# Editing an antibody Fv against microsporidian ribosomal protein L35Ae

The target was ribosomal protein L35Ae from Microsporidia: MQEALQNTTIPAVFVSHKRGLDVIHPERALLRINNVNNKETASKYIKNAVLFIYTNKKGETIYNNGVITRVHGNKGVVRAKFERNLCPKAIGQVVLVKLYKLENCQL

The starting Fv, with heavy (HC) and light (LC) chains each numbered sequentially, was: VH: QVQLQQSGPELVKPGASVKISCKASGYTFIDNDISWVKQRPGEGPEWIGRIDLEDDEISSTGKFKDKATLTADKSSNTAYIHLSSLTSEDSAVYFCARNGNLDELDYWGQGTTLTVSS VL: DIQMTQSPASLSASVGEAVTITCRLSENVDGFLAWYQQKQGKSPQLLVYRASNLAEGVPSRFSGSGSGTQFSLKINSLQPEDFGTYYCQHHDNFPLTFGGGTKLEIK

In silico complex, binder last:
């Protein structure tokens, strides 16, 4: 299962939450996908599913699903939304970008 | 189908202000920036600026920084341009346009004619 | 701001002919160059983006090419509906800028 997931995903880093007008938008996460350095390459990942895996306080493994919604800037950053907002402490942690798109899928 | 519907023509006096609207439909409004473009009669288009609808961040051409204010109402899927201190040089057709994923302007409103006349 | 120079400024051609319009830029835009068609009294319509990608619904007789600071739009086998004014525009970093236009008229 984890080997199949590793072979069907690309690593990304959770960089920060979206900001605007001195307000943090925790429902939107900025991701930097490995080896994606320009907006054209980043645009190919729009609608791709993403996954953030973490362990909660109870020791349970949580699978937090999300989707890439748009390109952010010219340097390859993307915006994503997740079923659960990412905690600020998750900055710098790995998000898995799946090789398939969530067209007409619910979150 | 993506549509951008602009408000109707405006006839105003010099020194006044005007607000032009652009109502979007057929897509998720906050997923794309909205740009505004000015075109005087017989001239080419001139990009005024764009608004990022997720965070309200604005980028604009420097000459419009003090002339045009870009805003939006996300509850009505409507973007606005506010033009102040109008002169005859502001007489033009104003378009809204949607920024595609690479910032190409992929869908355009029908245009709003602004006439500044004493 | 990026200066954009289109040539020719105007062009007369007959239905069935092929034409080429060029756009020169003061700076490299990494191929983020778009072409628009504008008919009199109408809004511009996107034809080409990222130098060579046809927008949705655009006929295959249109093609874009170029790199660096020089780009071209070619129209093979002109149709009556192709007459109008054509604009190039870069869509790299803000601010975006347009070329001065090329008016394509019926001979």
């Amino acid at each position: 299962m984890q080997e199949a997931l590793q072979n069907t995903t690309i690593p990304a880093v959770f960089v920060s939450h979206k900001r605007g007008l001195d307000v943090i938008h925790p429902e939107r996460a900025l991701l930097r996908i490995n080896n994606v350095n320009n907006k054209e390459t980043a645009s190919k990942y729009i609608k791709n599913a993403v996954l953030f895996i973490y362990t909660n306080k109870k020791g349970e493994t949580i699978y937090n699903n999300g989707v890439i919604t748009r390109v952010h800037g010219n340097k390859g950053v993307v915006r994503a939304k997740f079923e659960r907002n990412l905690c600020p402490k998750a900055i710098g942690q790995v998000v898995l970008v799946k090789l398939y798109k969530l067209e007409n899928c619910q979150l | 189908q993506v549509q951008l519907q602009q408000s109707g023509p405006e006839l105003v006096k010099p020194g006044a202000s005007v607000k032009i609207s652009c109502k979007a439909s057929g897509y998720t409004f906050i997923d794309n920036d909205i740009s505004w473009v000015k075109q005087r009669p017989g001239e080419g288009p001139e990009w005024i600026g764009r608004i990022d609808l997720e965070d309200d961040e604005i980028s604009s051409t420097g000459k419009f920084k003090d002339k045009a204010t870009l805003t939006a109402d996300k509850s009505s899927n409507t973007a606005y341009i506010h033009l102040s201190s109008l002169t005859s040089e502001d007489s033009a057709v104003y378009f809204c346009a949607r920024n595609g994923n690479l910032d190409e302007l992929d869908y355009w409103g029908q245009g709003t004619t602004l006439t500044v006349s004493s | 701001d990026i200066q954009m120079t289109q040539s020719p400024a105007s062009l007369s051609a007959s239905v069935g002919e092929a034409v080429t319009i060029t756009c020169r830029l003061s700076e490299n835009v990494d191929g983020f160059l778009a072409w628009y068609q504008q008919k009199q009294g109408k809004s511009p319509q996107l034809l080409v983006y990222r130098a060579s990608n046809l927008a949705e619904g655009v006929p295959s007789r249109f093609s874009g090419s170029g790199s660096g600071t020089q780009f071209s739009l070619k129209i093979n086998s002109l149709q009556p509906e192709d007459f109008g004014t054509y604009y190039c525009q870069h869509h790299d970093n803000f601010p975006l800028t347009f070329g001065g236009g090329t008016k394509l008229e019926i001979k």

All structures and binding outcomes here came from prediction, not measurement.

## HC D31Y/L102T

The first variant modeled was HC D31Y/L102T, and it appeared to impair binding severely. HC D31, in CDR-H1, had only grazed target T69 and R70. HC L102, in CDR-H3, had packed against target K39 and E40 and hydrogen-bonded to K39 through its backbone. A shorter, more polar threonine might have covered that helix poorly, but the variant had no reliable pose to inspect. The starting Fv remained the working design.

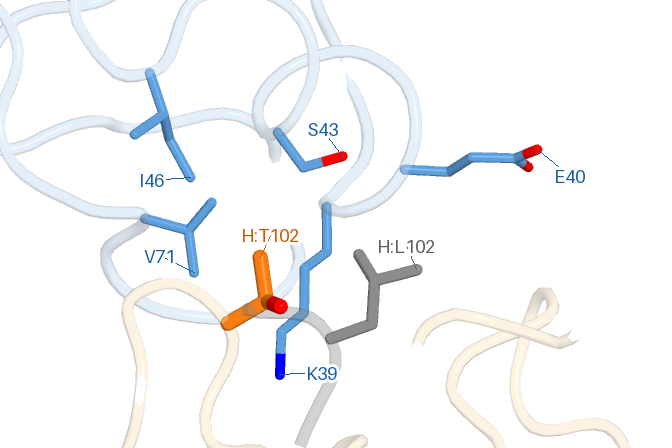
HC L102T near target K39, E40 and S43, with the old side chain gray, the new one orange and target residues blue. Here and below, any dashes link polar atoms that lie close in one sampled model; only those that persist from model to model count as bonds in the text.

## HC D31Y/N101H and LC F32Y

Grafting HC D31Y/N101H and LC F32Y onto the working design improved its predicted grip. HC Y31 now packed against target T69 and C105, while HC H101 lay against target I46 as the asparagine had. In CDR-L1, LC F32 had rested on target K39 and E40. The tyrosine kept the K39 packing and added a hydrogen bond to the E40 backbone, plausibly through its hydroxyl.

All three edits were carried forward, though their shares of the gain were unresolved. Evidently D31Y alone did not account for the earlier collapse.

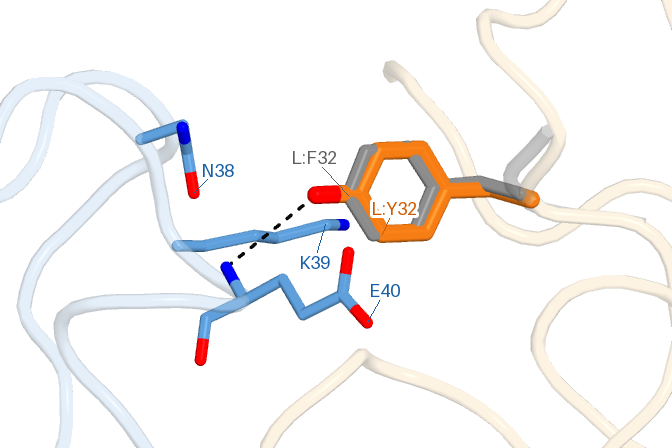
LC F32Y beside target N38, K39 and E40.

## HC H101W

With HC H101W, the binder was predicted to hold the target less firmly. Tryptophan packed against target I46 just as histidine had, and HC D55 picked up a contact with target G20. The contacts did not explain the decline, although the larger ring may have been an awkward fit. Histidine stayed.

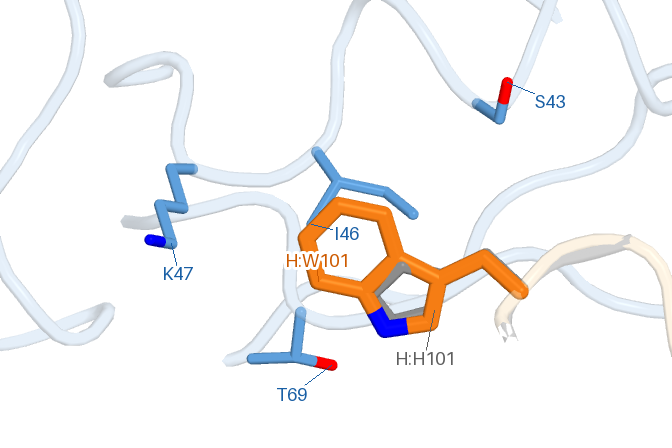
HC H101W with target S43, I46, K47 and T69.

## HC H101L and LC Y32F

Next came HC H101L with LC Y32F, which appeared to weaken binding greatly. No dependable pose emerged. Phenylalanine could not supply a side-chain hydrogen bond to the target E40 backbone, and leucine replaced a polar ring beside target I46 with a branched hydrocarbon. Since the starting Fv had docked with LC F32, the missing hydroxyl seemed an incomplete explanation. Neither edit was kept.

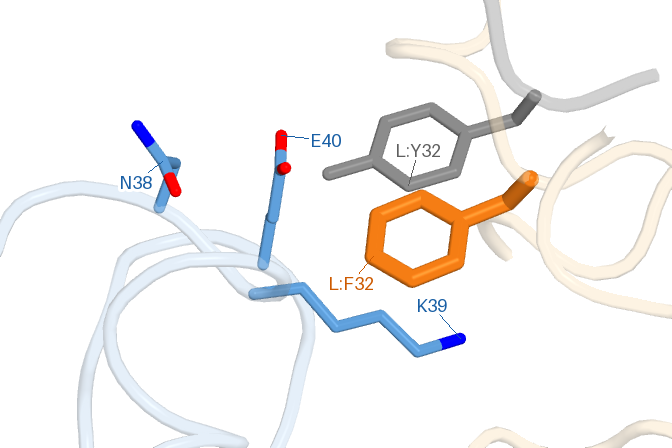
LC Y32F next to target N38, K39 and E40.

## HC D55E and LC N93K

Adding HC D55E and LC N93K tightened the modeled grip. HC D55, in CDR-H2, had packed and formed a salt bridge with target K18. Glutamate, one methylene longer, bridged both K18 and target R28 and lay against target R79, so its reach seemed suited to this basic patch. In CDR-L3, LC N93 had hydrogen-bonded to target N74, whereas the lysine found no lasting partner.

CDR-H1 also gained contacts at the target's C-terminal end: HC T28 hydrogen-bonded to the Q106 backbone, and both HC T28 and Y31 packed against L107. Glutamate looked the likelier contributor, but the edits were never separated. Both entered the working design.

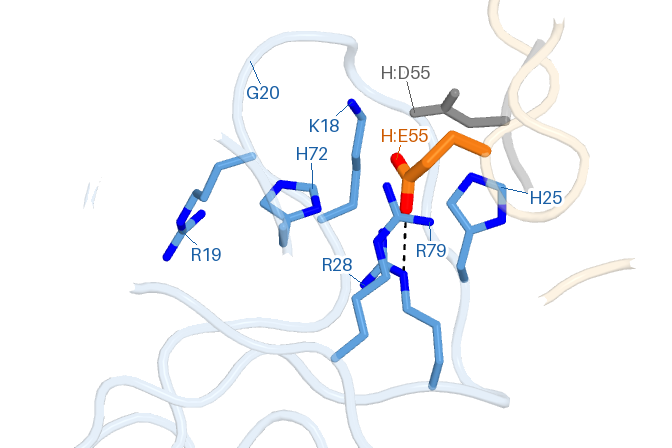
HC D55E among target K18, R28, R79 and their neighbors.

## HC D103R and LC D92T

With HC D103R and LC D92T, the binder held the target far less firmly in the prediction, and could not be placed with confidence. LC D92 had hydrogen-bonded to target K39 through its backbone. HC D103 only brushed K39 in the working design, though it had formed a salt bridge there at the start. Removing two acids and putting an arginine near that lysine probably made the local electrostatics unfavorable. Both aspartates stayed.

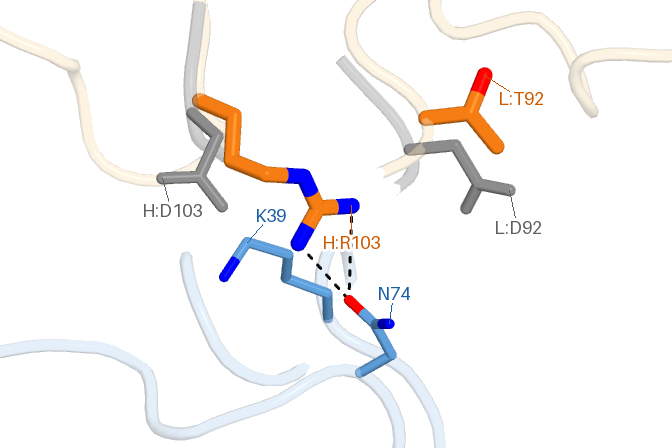
HC D103R and LC D92T with target K39 and N74.

## HC Y27S/T28H/E55N

Modeling HC Y27S/T28H/E55N pointed to impaired binding. Serine gave up the marginal contact of HC Y27 with target Q106 and L107. HC H28 bonded to the target N104 backbone instead of Q106 and packed on Q106 instead of L107, and HC Y31 lost L107 too. Neutral HC N55 traded the salt bridges with target K18 and R28 for a hydrogen bond to the R19 backbone and packing on G20. Either the lost charge or the lost leucine contacts could have been responsible, and the variant was dropped.

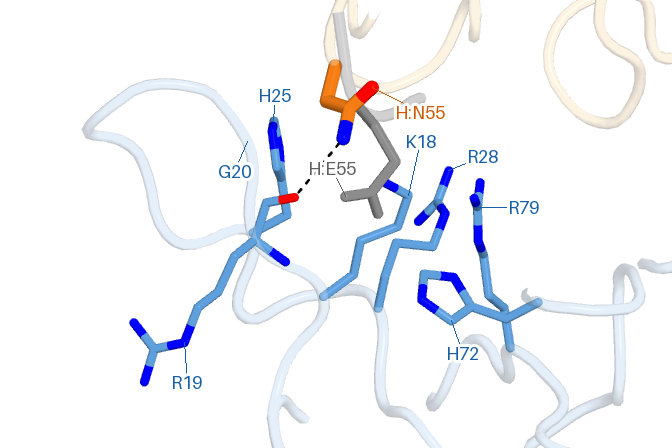
HC E55N with target K18, R19, G20, R28 and nearby residues.

## HC N32W

Introducing HC N32W strengthened the predicted grip. The asparagine had scarcely reached target R70, whereas tryptophan packed against target L107, and the neighboring HC Y31 gained a hydrogen bond from its backbone to R70. A broad indole is a good partner for a leucine side chain, and it may also have steadied CDR-H1. This gain belonged to a single edit, which joined the working design.

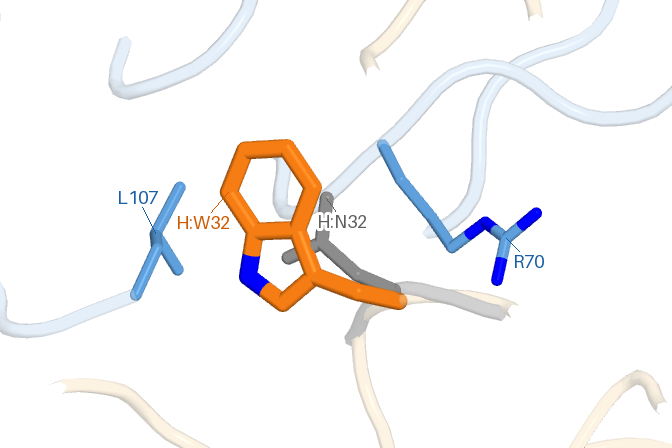
HC N32W with target R70 and L107.

## HC Y31D

With HC Y31D, a return to the starting residue, the computed hold was much weaker. Aspartate kept the backbone hydrogen bond to target R70 and formed a salt bridge with target R28, and HC E54 and E55 gained salt bridges as well. But the tyrosine's packing on target T69 and L107 disappeared, along with the hold of HC T28 and W32 on target Q106 and L107.

The ring therefore seemed to support the whole cluster around L107, and extra ion pairs did not compensate for its loss. Tyrosine was retained.

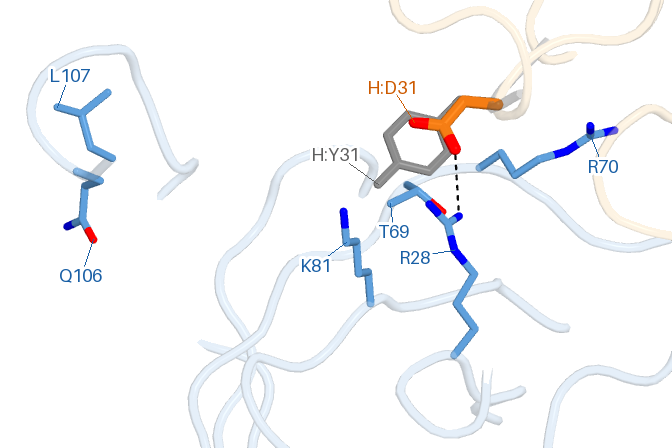
HC Y31D with target R28, T69, R70 and L107.

## HC Y31K/D56Q/L102A

The combination HC Y31K/D56Q/L102A appeared to impair binding drastically, leaving no trustworthy pose. Lysine replaced the ring on target T69 and L107 with a positive charge near target R70, and alanine removed most of the HC side chain that had covered target K39. HC D56 had had no persistent contact, which made the other two edits more suspect. None was adopted.

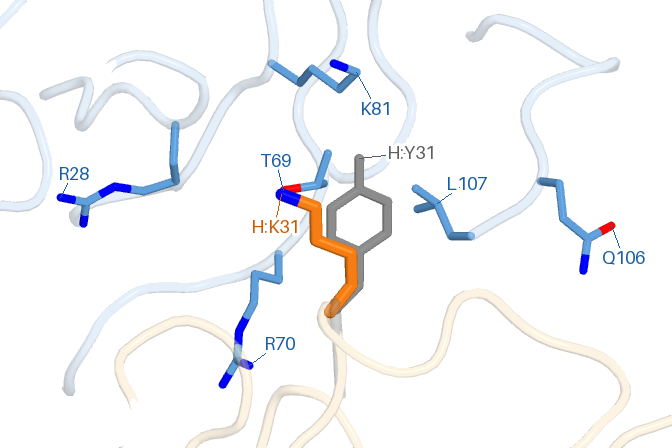
HC Y31K, laid onto the earlier design's pose, with target T69, R70 and L107.

## HC Y31L/D52S/D103R

Grafting on HC Y31L/D52S/D103R greatly loosened the predicted grip, and the pose was again uncertain. HC D52 had formed salt bridges with target R70 and R79, which serine could not make. HC D103, by now paired with target K39, had its charge reversed. With so much else disturbed, the variant could not show whether leucine might substitute for HC Y31. The working design stood.

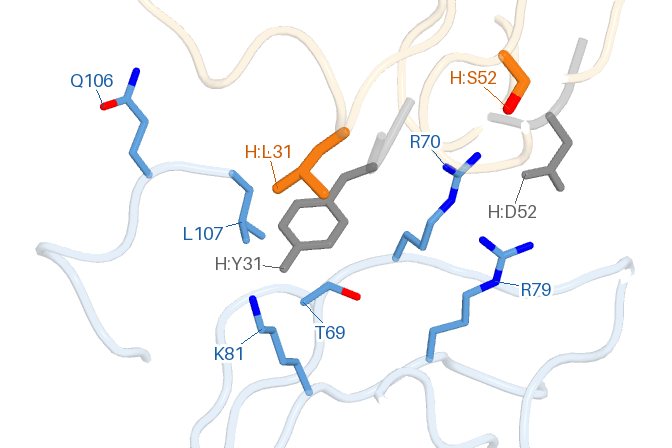
HC Y31L/D52S with target T69, R70, R79 and L107.

## HC T28L/D52E

With HC T28L/D52E, the binder was expected to hold the target less firmly. HC L28 packed against target Q106 and L107 but, lacking a hydroxyl, lost the hydrogen bond to the Q106 backbone. HC E52 kept the salt bridges to target R70 and R79, although HC E55 no longer packed on R79. The missing bond or crowding by the longer acid might explain the decline. Both edits were set aside.

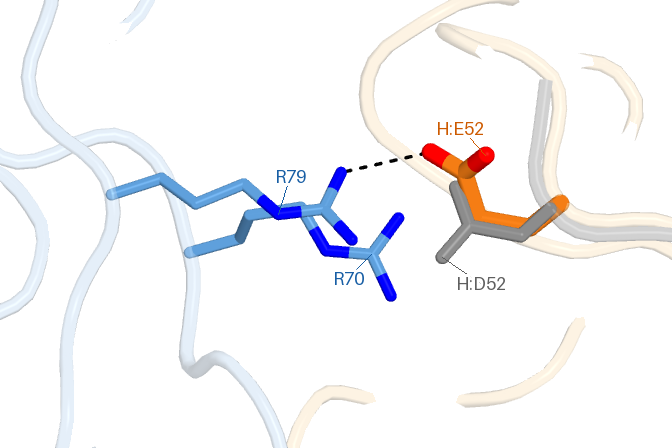
HC D52E with target R70 and R79.

## HC Y27F/D52S

When HC Y27F/D52S was modeled, binding appeared far weaker. HC F27 skimmed target Q106 and L107 just as tyrosine had, but HC S52 made only glancing contact with target R70 and R79, losing both salt bridges. Elsewhere, HC E55 gained a hydrogen bond to target H72, and LC Y32 lost packing on target E40. Leaving two arginines without this carboxylate seemed the likeliest cause, though Y27F could not be excluded. The pair was discarded.

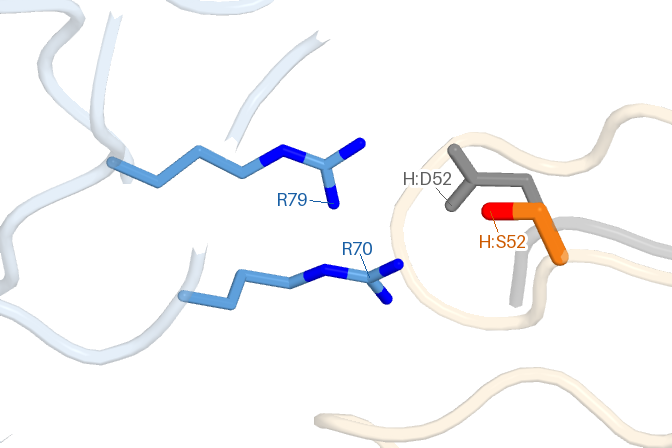
HC D52S beside target R70 and R79.

## HC E54Q/H101E and LC R50N

Placing HC E54Q/H101E and LC R50N on the working design sharply reduced its computed grip, with no convincing pose. HC E54 had formed a salt bridge with target R79, as had LC R50, in CDR-L2, with target E40. Both became neutral amides, while HC H101E put a charge beside hydrophobic target I46. Any of these could have hurt, and none was carried forward.

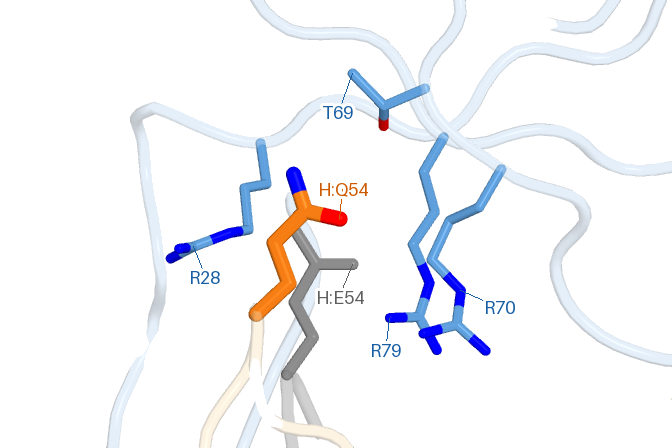
HC E54Q with target R28, T69, R70 and R79.

## HC T28S/W32H/L102E

With HC T28S/W32H/L102E, the modeled hold was much less firm. HC S28 preserved the threonine's contacts with target Q106 and L107. The smaller HC H32, however, hardly reached L107, and HC Y31 lost its backbone bond to target R70. HC E102 kept its backbone bond to target K39 but exchanged packing there for packing and a hydrogen bond with target S43.

New contacts from HC E54 to target K18 and R28, and from HC D56 to target L21, did not make up the difference. Lost nonpolar packing at positions 32 and 102 was a plausible cause, and the working design was unchanged.

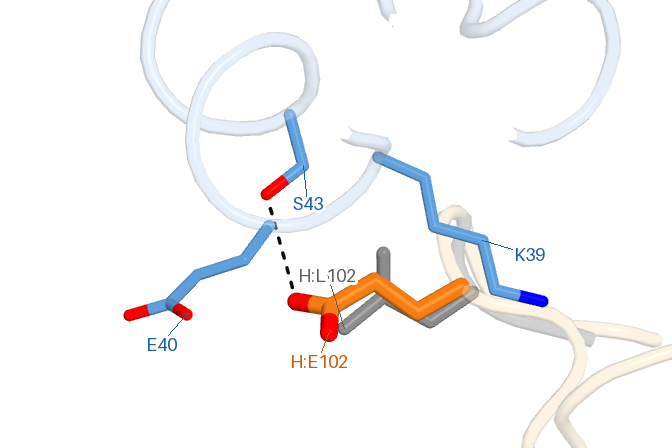
HC L102E with target K39, E40 and S43.

## What the target favors

The best design carried HC D31Y/N32W/D55E/N101H and LC F32Y/N93K. It had a confidently modeled interface and was predicted to bind far better than the starting Fv.

Its sequence was: VH: QVQLQQSGPELVKPGASVKISCKASGYTFIYWDISWVKQRPGEGPEWIGRIDLEEDEISSTGKFKDKATLTADKSSNTAYIHLSSLTSEDSAVYFCARNGHLDELDYWGQGTTLTVSS VL: DIQMTQSPASLSASVGEAVTITCRLSENVDGYLAWYQQKQGKSPQLLVYRASNLAEGVPSRFSGSGSGTQFSLKINSLQPEDFGTYYCQHHDKFPLTFGGGTKLEIK

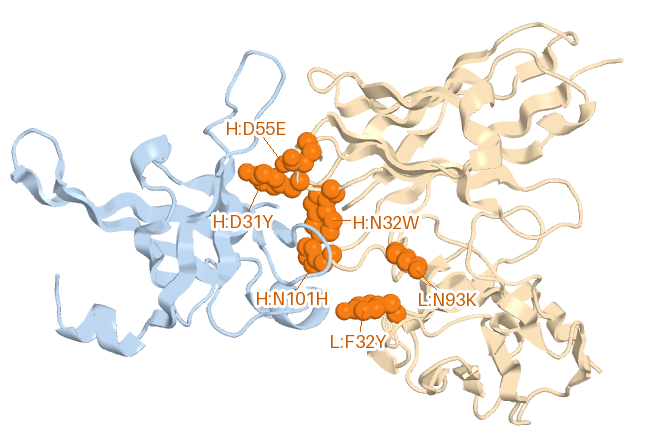
The final complex, with the target pale blue, the binder pale orange and side chains that differ from the start as orange spheres.

The predictions favored aromatic packing around target T69 and L107. HC Y31 and W32 had the clearest support, each from a single edit. Beside them, a small hydroxyl-bearing residue at HC 28 preserved the bond to the target Q106 backbone.

The basic patch of target K18, R28, R70 and R79 favored acids: HC D33, D52, E54 and E55. At the target's K39/E40 helix, the preferred arrangement was HC L102 and LC Y32 for packing, HC D103 and LC R50 for complementary charge, and backbone bonds to K39 from HC L102 and LC H91 and D92. Against target I46, HC H101 did better than tryptophan.

The models argued against neutralizing or reversing the paired charges and against replacing HC L102 with a small or polar residue, although that evidence came from combined edits. They also argued against giving up the aromatic contacts with target L107, even in exchange for more salt bridges.